# Recognition of PilZ by a nanobody

The starting design is a 115-residue nanobody set against a loop-rich face of its target, the pilus assembly protein PilZ from Gammaproteobacteria. All structures and binding effects described here are computed, not measured.

Target sequence: MVDNDRRVHSRTALSAKVKVVHEQFGEFVFSTRDISDGGVFIVLNDEPFAPQLGDKVTVQVQGLPVPAPTLDMVVVRQTNDGFGLQFDQNDE

Starting nanobody: QVQLVESGGGLVQAGGSLRLSCAASGFTISGYTMAWYRQAPGKEREWVAAISKKGDATKYADSVKGRFTISRDNAKNTVYLQMNSLKPEDTAVYYCYVSIEEKYWGQGTQVTVSA

Predicted complex (target, then binder):
Amino acid sequence: MVDNDRRVHSRTALSAKVKVVHEQFGEFVFSTRDISDGGVFIVLNDEPFAPQLGDKVTVQVQGLPVPAPTLDMVVVRQTNDGFGLQFDQNDE
Amino acid sequence: QVQLVESGGGLVQAGGSLRLSCAASGFTISGYTMAWYRQAPGKEREWVAAISKKGDATKYADSVKGRFTISRDNAKNTVYLQMNSLKPEDTAVYYCYVSIEEKYWGQGTQVTVSA
Repeated sequence: MVDNDRRVHSRTALSAKVKVVHEQFGEFVFSTRDISDGGVFIVLNDEPFAPQLGDKVTVQVQGLPVPAPTLDMVVVRQTNDGFGLQFDQNDE
Repeated sequence: QVQLVESGGGLVQAGGSLRLSCAASGFTISGYTMAWYRQAPGKEREWVAAISKKGDATKYADSVKGRFTISRDNAKNTVYLQMNSLKPEDTAVYYCYVSIEEKYWGQGTQVTVSA
């Protein structure tokens, strides 16, 4: 199967901490499972976070020597294990 | 097939209480985060409360904190919303929600709080 050739060249299985802020649910710190140029999958263990597909969040990588930028992202995939986020493309 | 069926709505005076139930079928709720949303006339659907998979953690919208309690009974495959100290501003159709691979909403139950 070769359907994964849409991947960007730098794909990393990364367990980093990210701060996710949702307008209604507030702020959570999650671990990530995958980070790529197109998005990130956040891991949901037992947090009470149930956003809708299409909800906007902000995401900031934690634990860096200087503060990471805050990224605008959109919930595009939900599973029992967590959420897939992609960059919000409407920031023209 | 996944179904969520809400019940327990009705007309109540301000300051009163109602308990909503959400009976699930077609899946077992024990593995999933569950939530309540509501939609008032002329407004967008808004999140109200969420309960974690194990039931150990809950979170509430600011407008309902201290008045509403979400709970779950996995043996009955049911989620509850206890609503106390109701205000006219709580008037809405209340929906049960689960995210699996797709969005699943119940049909809604009407809650009307009179002044």

Numbering runs sequentially along each chain, without an antibody scheme. Of the binder's three recognition loops, CDR1 meets target Asn80, CDR2 gathers around target Asp46 and Pro48, and CDR3 reaches target Ala50, Pro51, Leu53 and Gln78. The framework also takes part: binder Trp47 lies against target Gln24 and Phe25, and binder Tyr37 and Trp105 against target Gln52.

Each round edits the baseline, the best binder so far, and is judged against it. Edits carry forward only when they produce a new baseline.

## Round 1: p.Ser52Tyr/p.Lys103Ser

The pair p.Ser52Tyr/p.Lys103Ser is predicted to diminish binding greatly. In the baseline, binder Ser52 hydrogen-bonds to target Asp46 and lies against Pro48, while binder Lys103 bonds to the backbone of target Leu53. The variant cannot be placed reliably. A phenol ring may be too large for the serine's space, although shortening the lysine could also matter.

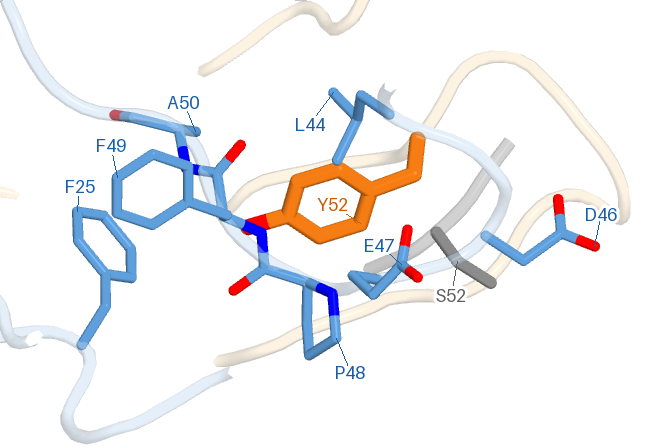
The p.Ser52Tyr edit, with the old side chain gray, the new one orange, and target residues including Asp46 and Pro48 blue. The close-ups each come from a single predicted structure, whose polar contacts are dashed; the text goes by what most predictions agree on, which may be fewer bonds.

## Round 2: p.Tyr32Asp/p.Asp56Lys

With p.Tyr32Asp/p.Asp56Lys, predicted binding is essentially unchanged, and the baseline stands. Binder Asp32 only grazes target Asn80, where tyrosine rests. Binder Lys56 removes a like-charge pairing with target Asp46 but scarcely reaches it, and binder Lys53 loses its hydrogen bond to the backbone of target Asn45. Electrostatic relief and lost contact may cancel.

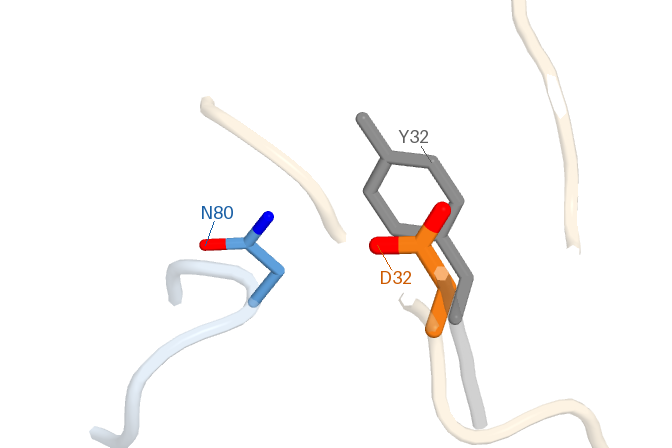
The p.Tyr32Asp edit beside target Asn80.

## Round 3: p.Ala57Arg/p.Tyr97Lys

The p.Ala57Arg/p.Tyr97Lys variant is superior by the score and becomes the baseline. Binder Arg57 meets target Pro48, as alanine does. Binder Lys97 preserves the tyrosine's contact with target Ala50 and its hydrogen bonds to target Gln78 and the Pro51 backbone. Binder Lys53 also settles against target Asn45 and Asn80. A flexible ammonium donor may suit carbonyl oxygens better than a rigid phenol, but neither edit is tested alone.

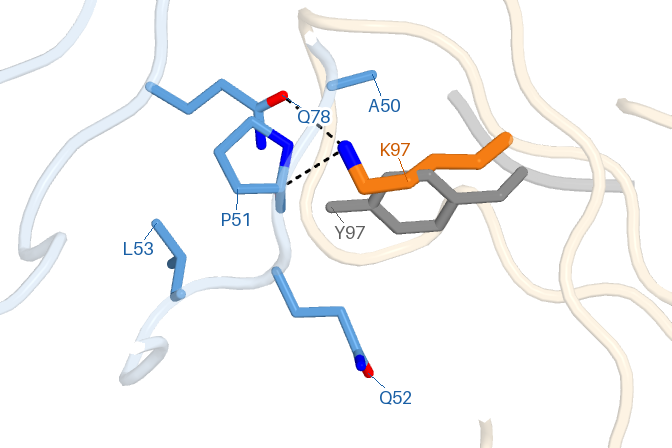
The p.Tyr97Lys edit among target Ala50, Pro51 and Gln78.

## Round 4: p.Thr33Ala/p.Ser99Lys

By the score, p.Thr33Ala/p.Ser99Lys is far inferior. In the baseline, binder Thr33 rests against target Pro48, and binder Ser99 now hydrogen-bonds to target Asn80. No dependable complex emerges for the variant. Alanine may cover the proline too thinly, or lysine may bring charge into a partly nonpolar site.

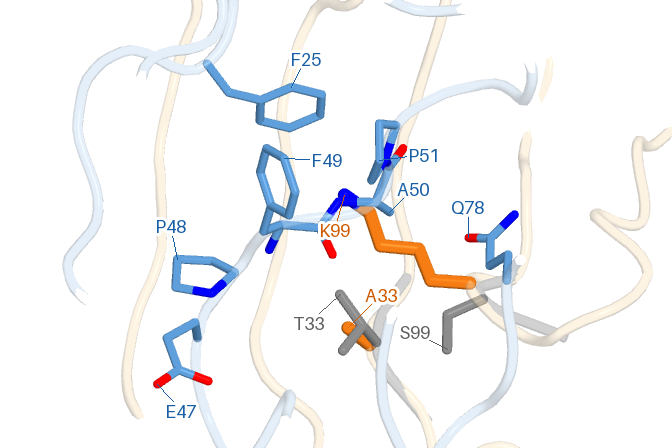
The p.Thr33Ala/p.Ser99Lys variant laid onto the baseline pose, near target Pro48, Pro51 and Gln78.

## Round 5: p.Thr33Tyr/p.Ser99Tyr

Placing aromatic rings at the same positions, p.Thr33Tyr/p.Ser99Tyr, is predicted to diminish binding sharply. The pose is too uncertain to show what replaces the contacts with target Pro48 and Asn80. Crowding by either ring is plausible, since each replaces a much smaller side chain.

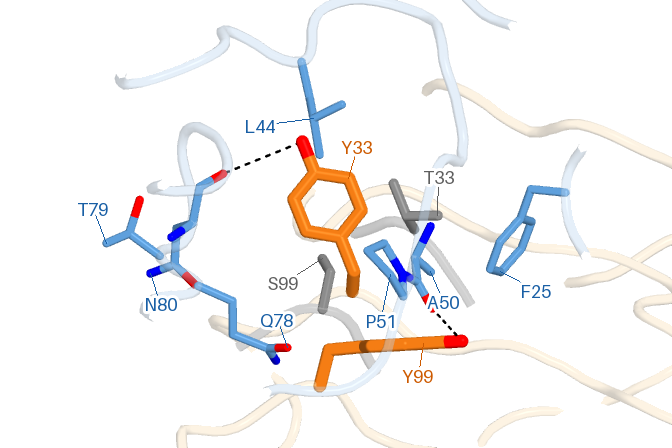
The p.Thr33Tyr/p.Ser99Tyr edits with target Phe25, Leu44, Gln78 and Asn80.

## Round 6: p.Arg57Asn/p.Thr58Asp

The edits p.Arg57Asn/p.Thr58Asp leave the score about level and are not kept. Binder Asn57 retains the contact with target Pro48 and adds hydrogen bonds to the side chain and backbone of target Asp46. Binder position 58 stays marginal. The new bonds may merely repay the cost of stripping water from polar groups.

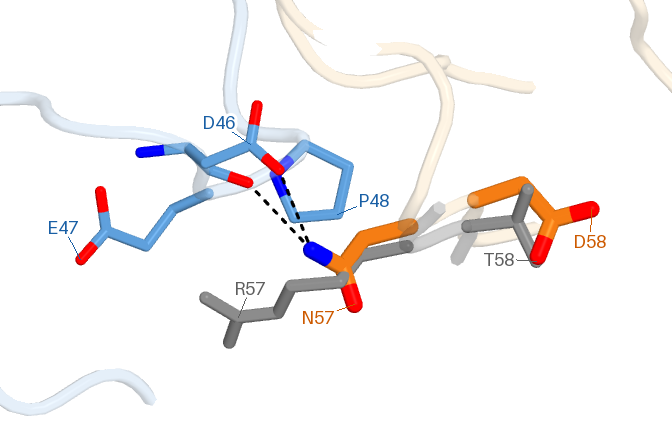
The p.Arg57Asn/p.Thr58Asp edits beside target Asp46, Glu47 and Pro48.

## Round 7: p.Gly31Asn/p.Lys54Asp

The combination p.Gly31Asn/p.Lys54Asp is markedly inferior by the score. In the baseline, the backbones of binder Gly31 and Lys54 hydrogen-bond to target Asn80 and Asp46, respectively. The variant has no trustworthy placement. Repulsion between the new carboxylate and target Asp46 is a reasonable inference, though the glycine replacement may contribute.

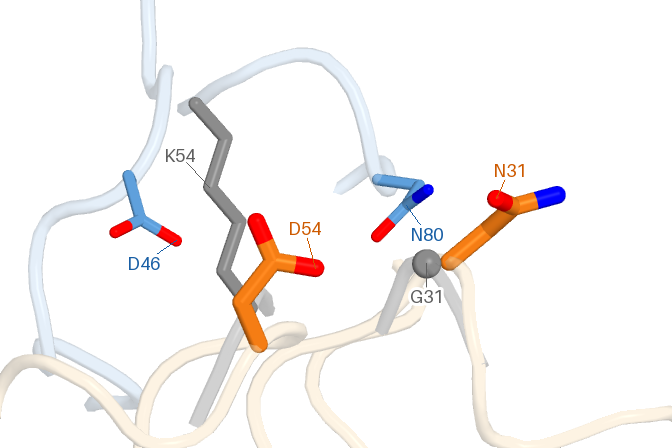
The p.Gly31Asn/p.Lys54Asp variant superposed on the baseline pose, with target Asp46 and Asn80.

## Round 8: p.Gly31Pro/p.Lys103Asp

Together, p.Gly31Pro/p.Lys103Asp are predicted to boost binding, and both enter the baseline. Binder Lys103 has by now no stable target contact, whereas Asp103 lies against target Leu53 and hydrogen-bonds to its backbone. Binder Pro31 gives up the glycine's backbone bond to target Asn80.

Elsewhere, binder Lys97 gains a bond to the backbone of target Ala50, binder Ser99 meets target Gln78, and binder Glu101 pairs with that glutamine backbone to backbone. Binder Lys53 loses its packing against target Asn45. A better-seated CDR3 may explain the gain, as may a stiffer CDR1.

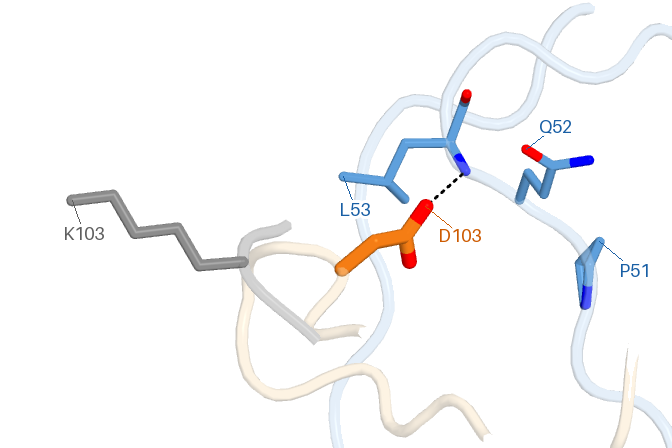
The p.Lys103Asp edit near target Pro51, Gln52 and Leu53, with the old binder laid onto the new pose.

## Round 9: p.Lys97Tyr/p.Asp103Lys

Restoring two starting residues through p.Lys97Tyr/p.Asp103Lys gives a design far inferior by the score. Binder Tyr97 lies against target Gln52 and lacks the lysine's bonds to the backbones of target Ala50 and Pro51. Binder Lys103 still touches target Leu53 but does not hydrogen-bond to it. Losing this hold on the target backbone probably underlies the decline.

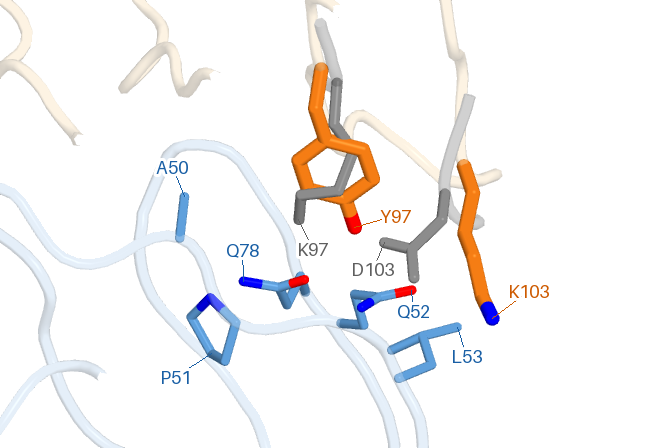
The p.Lys97Tyr/p.Asp103Lys edits along target Ala50 to Leu53.

## Round 10: p.Tyr32Met/p.Asp56Ser

The p.Tyr32Met/p.Asp56Ser pair is predicted to diminish binding. Binder Met32 keeps the tyrosine's contact with target Asn80, and binder Ser56 replaces a like-charge approach to target Asp46 with a hydrogen bond. These contacts look favorable and do not explain the result.

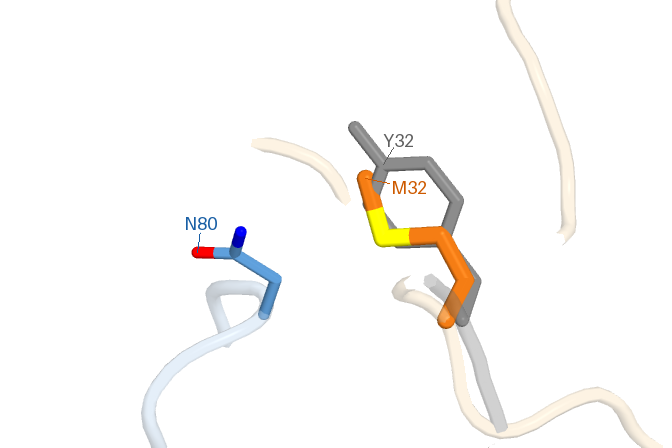
The p.Tyr32Met edit next to target Asn80.

## Round 11: p.Tyr32Ser/p.Ser99Met/p.Ile100Gln

The triple edit p.Tyr32Ser/p.Ser99Met/p.Ile100Gln is superior by the score and sets a new baseline. Where binder Ser99 meets only target Gln78, Met99 also reaches target Leu44, Ala50 and Pro51. Binder position 100, previously marginal, gains a backbone hydrogen bond to target Gln78, while binder Ser32 largely withdraws from target Asn80.

Binder Lys97 trades its bond to target Ala50 for one to Gln78 and leans on target Pro51. The bonds from binder Glu101 and Asp103 to the target backbone disappear. Nonpolar burial by the flexible methionine plausibly outweighs these losses, though its share cannot be isolated.

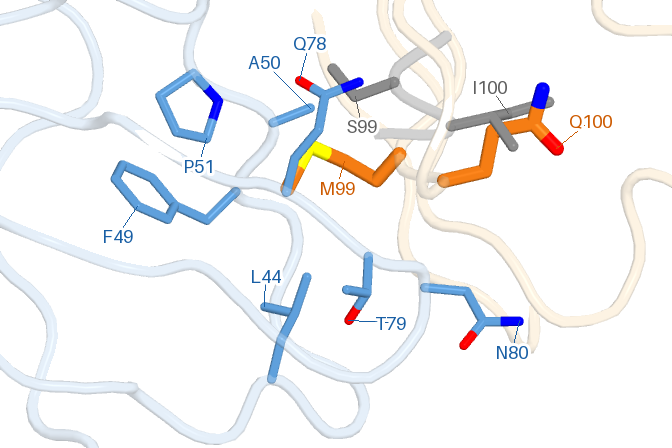
The p.Ser99Met/p.Ile100Gln edits among target Leu44, Ala50, Pro51 and Gln78.

## Round 12: p.Pro31Gly/p.Lys59Phe

Introducing p.Pro31Gly/p.Lys59Phe is predicted to diminish binding severely. Binder Pro31 hardly meets the target, but binder Lys59 lies across target Phe25, Phe28 and Pro48 and hydrogen-bonds to the Phe25 backbone. The variant's placement is unresolved. Phenylalanine might suit those neighbors, yet its side chain cannot donate that bond; glycine may also loosen CDR1.

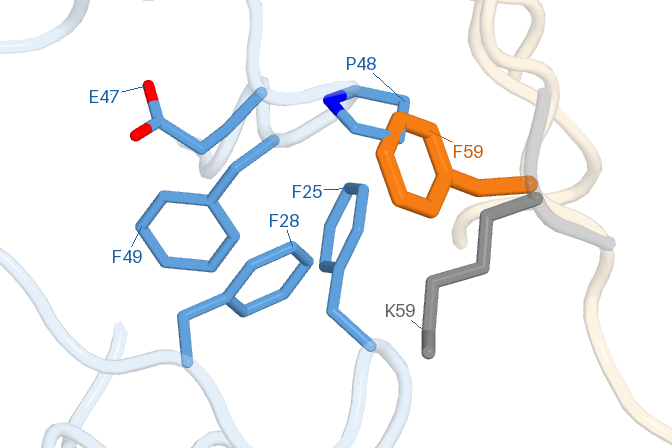
The p.Lys59Phe edit laid onto the baseline pose, with target Phe25, Phe28 and Pro48.

## Round 13: p.Ser32Thr/p.Val98Glu

With p.Ser32Thr/p.Val98Glu, the design is greatly inferior by the score. Binder Thr32 makes fuller contact with target Asn80, binder position 98 only brushes target Gln78 before and after, and binder Lys53 loses its bond to the backbone of target Asn45. These modest shifts hardly explain the drop. Glutamate may instead disturb the base of CDR3.

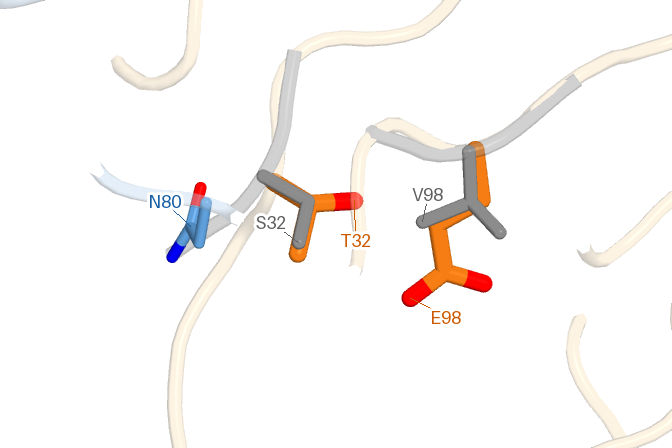
The p.Ser32Thr/p.Val98Glu edits with target Asn80.

## Round 14: p.Ile51Val/p.Ser52Ile/p.Asp56Asn

The CDR2 edits p.Ile51Val/p.Ser52Ile/p.Asp56Asn are predicted to diminish binding steeply, and no credible pose results. Binder Ile51 is peripheral, and Asn56 removes a negative charge near target Asp46. Binder Ile52, however, replaces the hydroxyl bonded to that aspartate with branched hydrocarbon. As in round 1, the result suggests that this position needs a small donor.

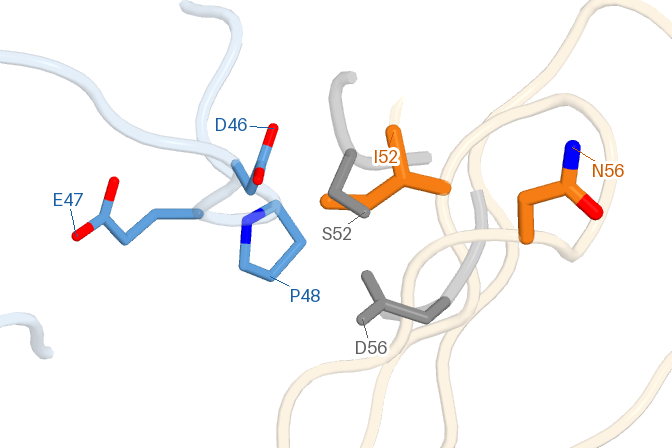
The p.Ser52Ile/p.Asp56Asn edits facing target Asp46, Glu47 and Pro48.

## Round 15: p.Lys97Tyr/p.Gln100Tyr

By the score, p.Lys97Tyr/p.Gln100Tyr is far inferior to the baseline. Binder Tyr97 reproduces the lysine's contacts, and binder Asp103 regains its bond to target Leu53. Binder Tyr100 loses the backbone bond to target Gln78 and merely skims the surface. That loss, or the missing charge at binder position 97, may be responsible.

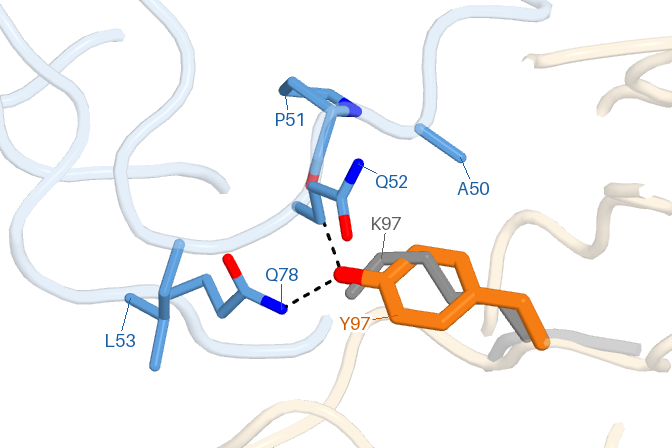
The p.Lys97Tyr edit near target Ala50, Pro51 and Gln78.

## Round 16: p.Lys59Phe/p.Glu101Met

The pairing p.Lys59Phe/p.Glu101Met is predicted to diminish binding greatly. In the baseline, binder Glu101 rests on target Thr79 and binder Lys59 bonds to target Phe25; the variant cannot be positioned with confidence. Phenylalanine at binder position 59 has now fared badly with different partners, strengthening the inference that the lysine matters.

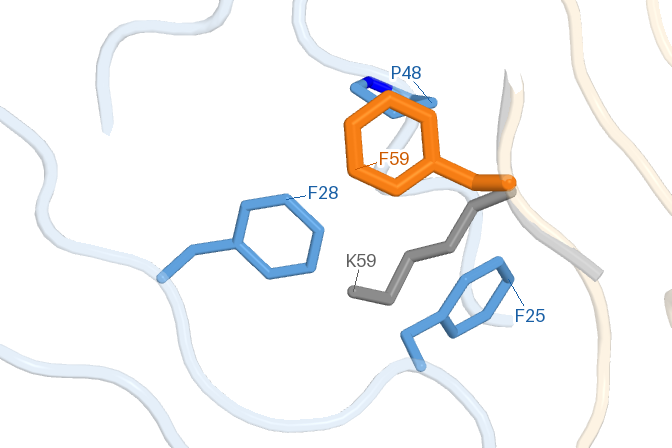
The p.Lys59Phe edit beside target Phe25, Phe28 and Pro48.

## Round 17: p.Lys97Tyr/p.Gln100Ile

The p.Lys97Tyr/p.Gln100Ile variant is inferior by a wide margin in the score. Neither new residue hydrogen-bonds to target Gln78, although binder Tyr97 keeps the bond to the backbone of target Pro51. Binder Met99 also slips off target Ala50. A new bond from binder Ser32 to target Asn80 apparently cannot compensate.

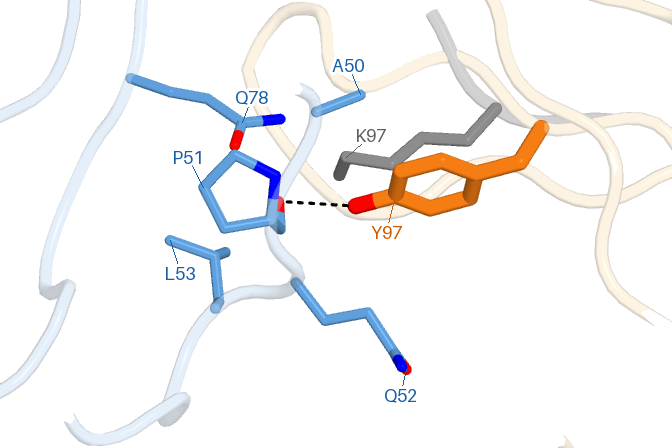
The p.Lys97Tyr edit with target Pro51, Gln52 and Gln78.

## Round 18: p.Lys97Tyr/p.Met99Lys

The edits p.Lys97Tyr/p.Met99Lys are predicted to diminish binding sharply. Binder Tyr97 retains the lysine's contacts, but binder Lys99 meets only target Gln78, abandoning Leu44, Ala50 and Pro51. Binder Gln100 loses its backbone bond to target Gln78, while binder Ser32 gains a bond to target Asn80. Lysine has methionine's reach, but its charged tip probably suits the nonpolar patch poorly.

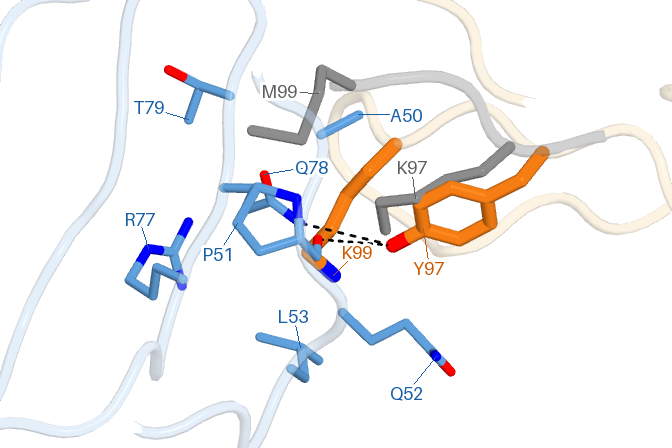
The p.Lys97Tyr/p.Met99Lys edits among target Ala50, Pro51 and Gln78.

## The resulting design

The best design is the baseline from round 11, far superior to the start by the score and with a confidently predicted interface. It carries p.Gly31Pro/p.Tyr32Ser/p.Ala57Arg/p.Tyr97Lys/p.Ser99Met/p.Ile100Gln/p.Lys103Asp.

Final nanobody: QVQLVESGGGLVQAGGSLRLSCAASGFTISPSTMAWYRQAPGKEREWVAAISKKGDRTKYADSVKGRFTISRDNAKNTVYLQMNSLKPEDTAVYYCKVMQEEDYWGQGTQVTVSA

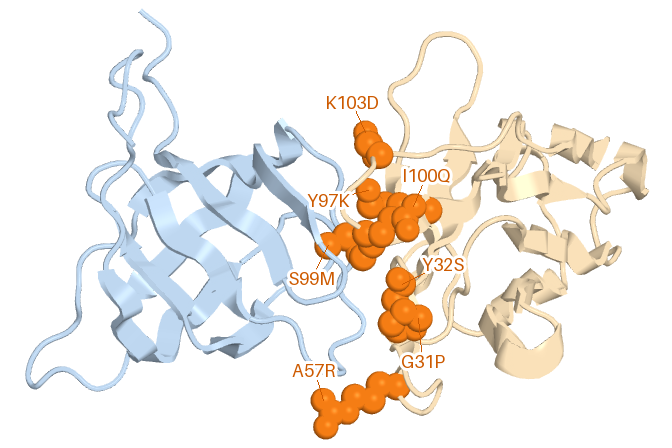
The whole final complex, with the target pale blue, the binder pale orange and side chains that differ from the start as orange spheres.

## What PilZ wants from a binder

Because the edits always come in groups, preferences at single positions are inferences. In CDR3, the predictions favor a flexible cationic donor, Lys97, facing target Gln78 and the Pro51 backbone, and a pliable nonpolar chain, Met99, covering target Leu44, Ala50 and Pro51. Alongside these, they favor binder Gln100 with its backbone bonded to target Gln78, and binder Asp103 against target Leu53.

In CDR2, they favor the small donor Ser52 and the backbones of Lys53 and Lys54 around target Asp46. Binder Thr33 and Arg57 cover target Pro48, with asparagine apparently acceptable at 57, and binder Lys59 supplies both hydrocarbon contact and a hydrogen bond at target Phe25. The binder's framework residues Tyr37, Arg45, Trp47 and Trp105 complete the interface but remain untested.

The predictions disfavor binders with bulk at 52, acidic residues at 54 or 98, phenylalanine at 59, a return to tyrosine at 97, or lysine or tyrosine at 99. Extra hydrogen bonds to target Asp46 bring no evident predicted gain; the favored designs combine close nonpolar coverage with donors that reach the target's exposed loop backbone.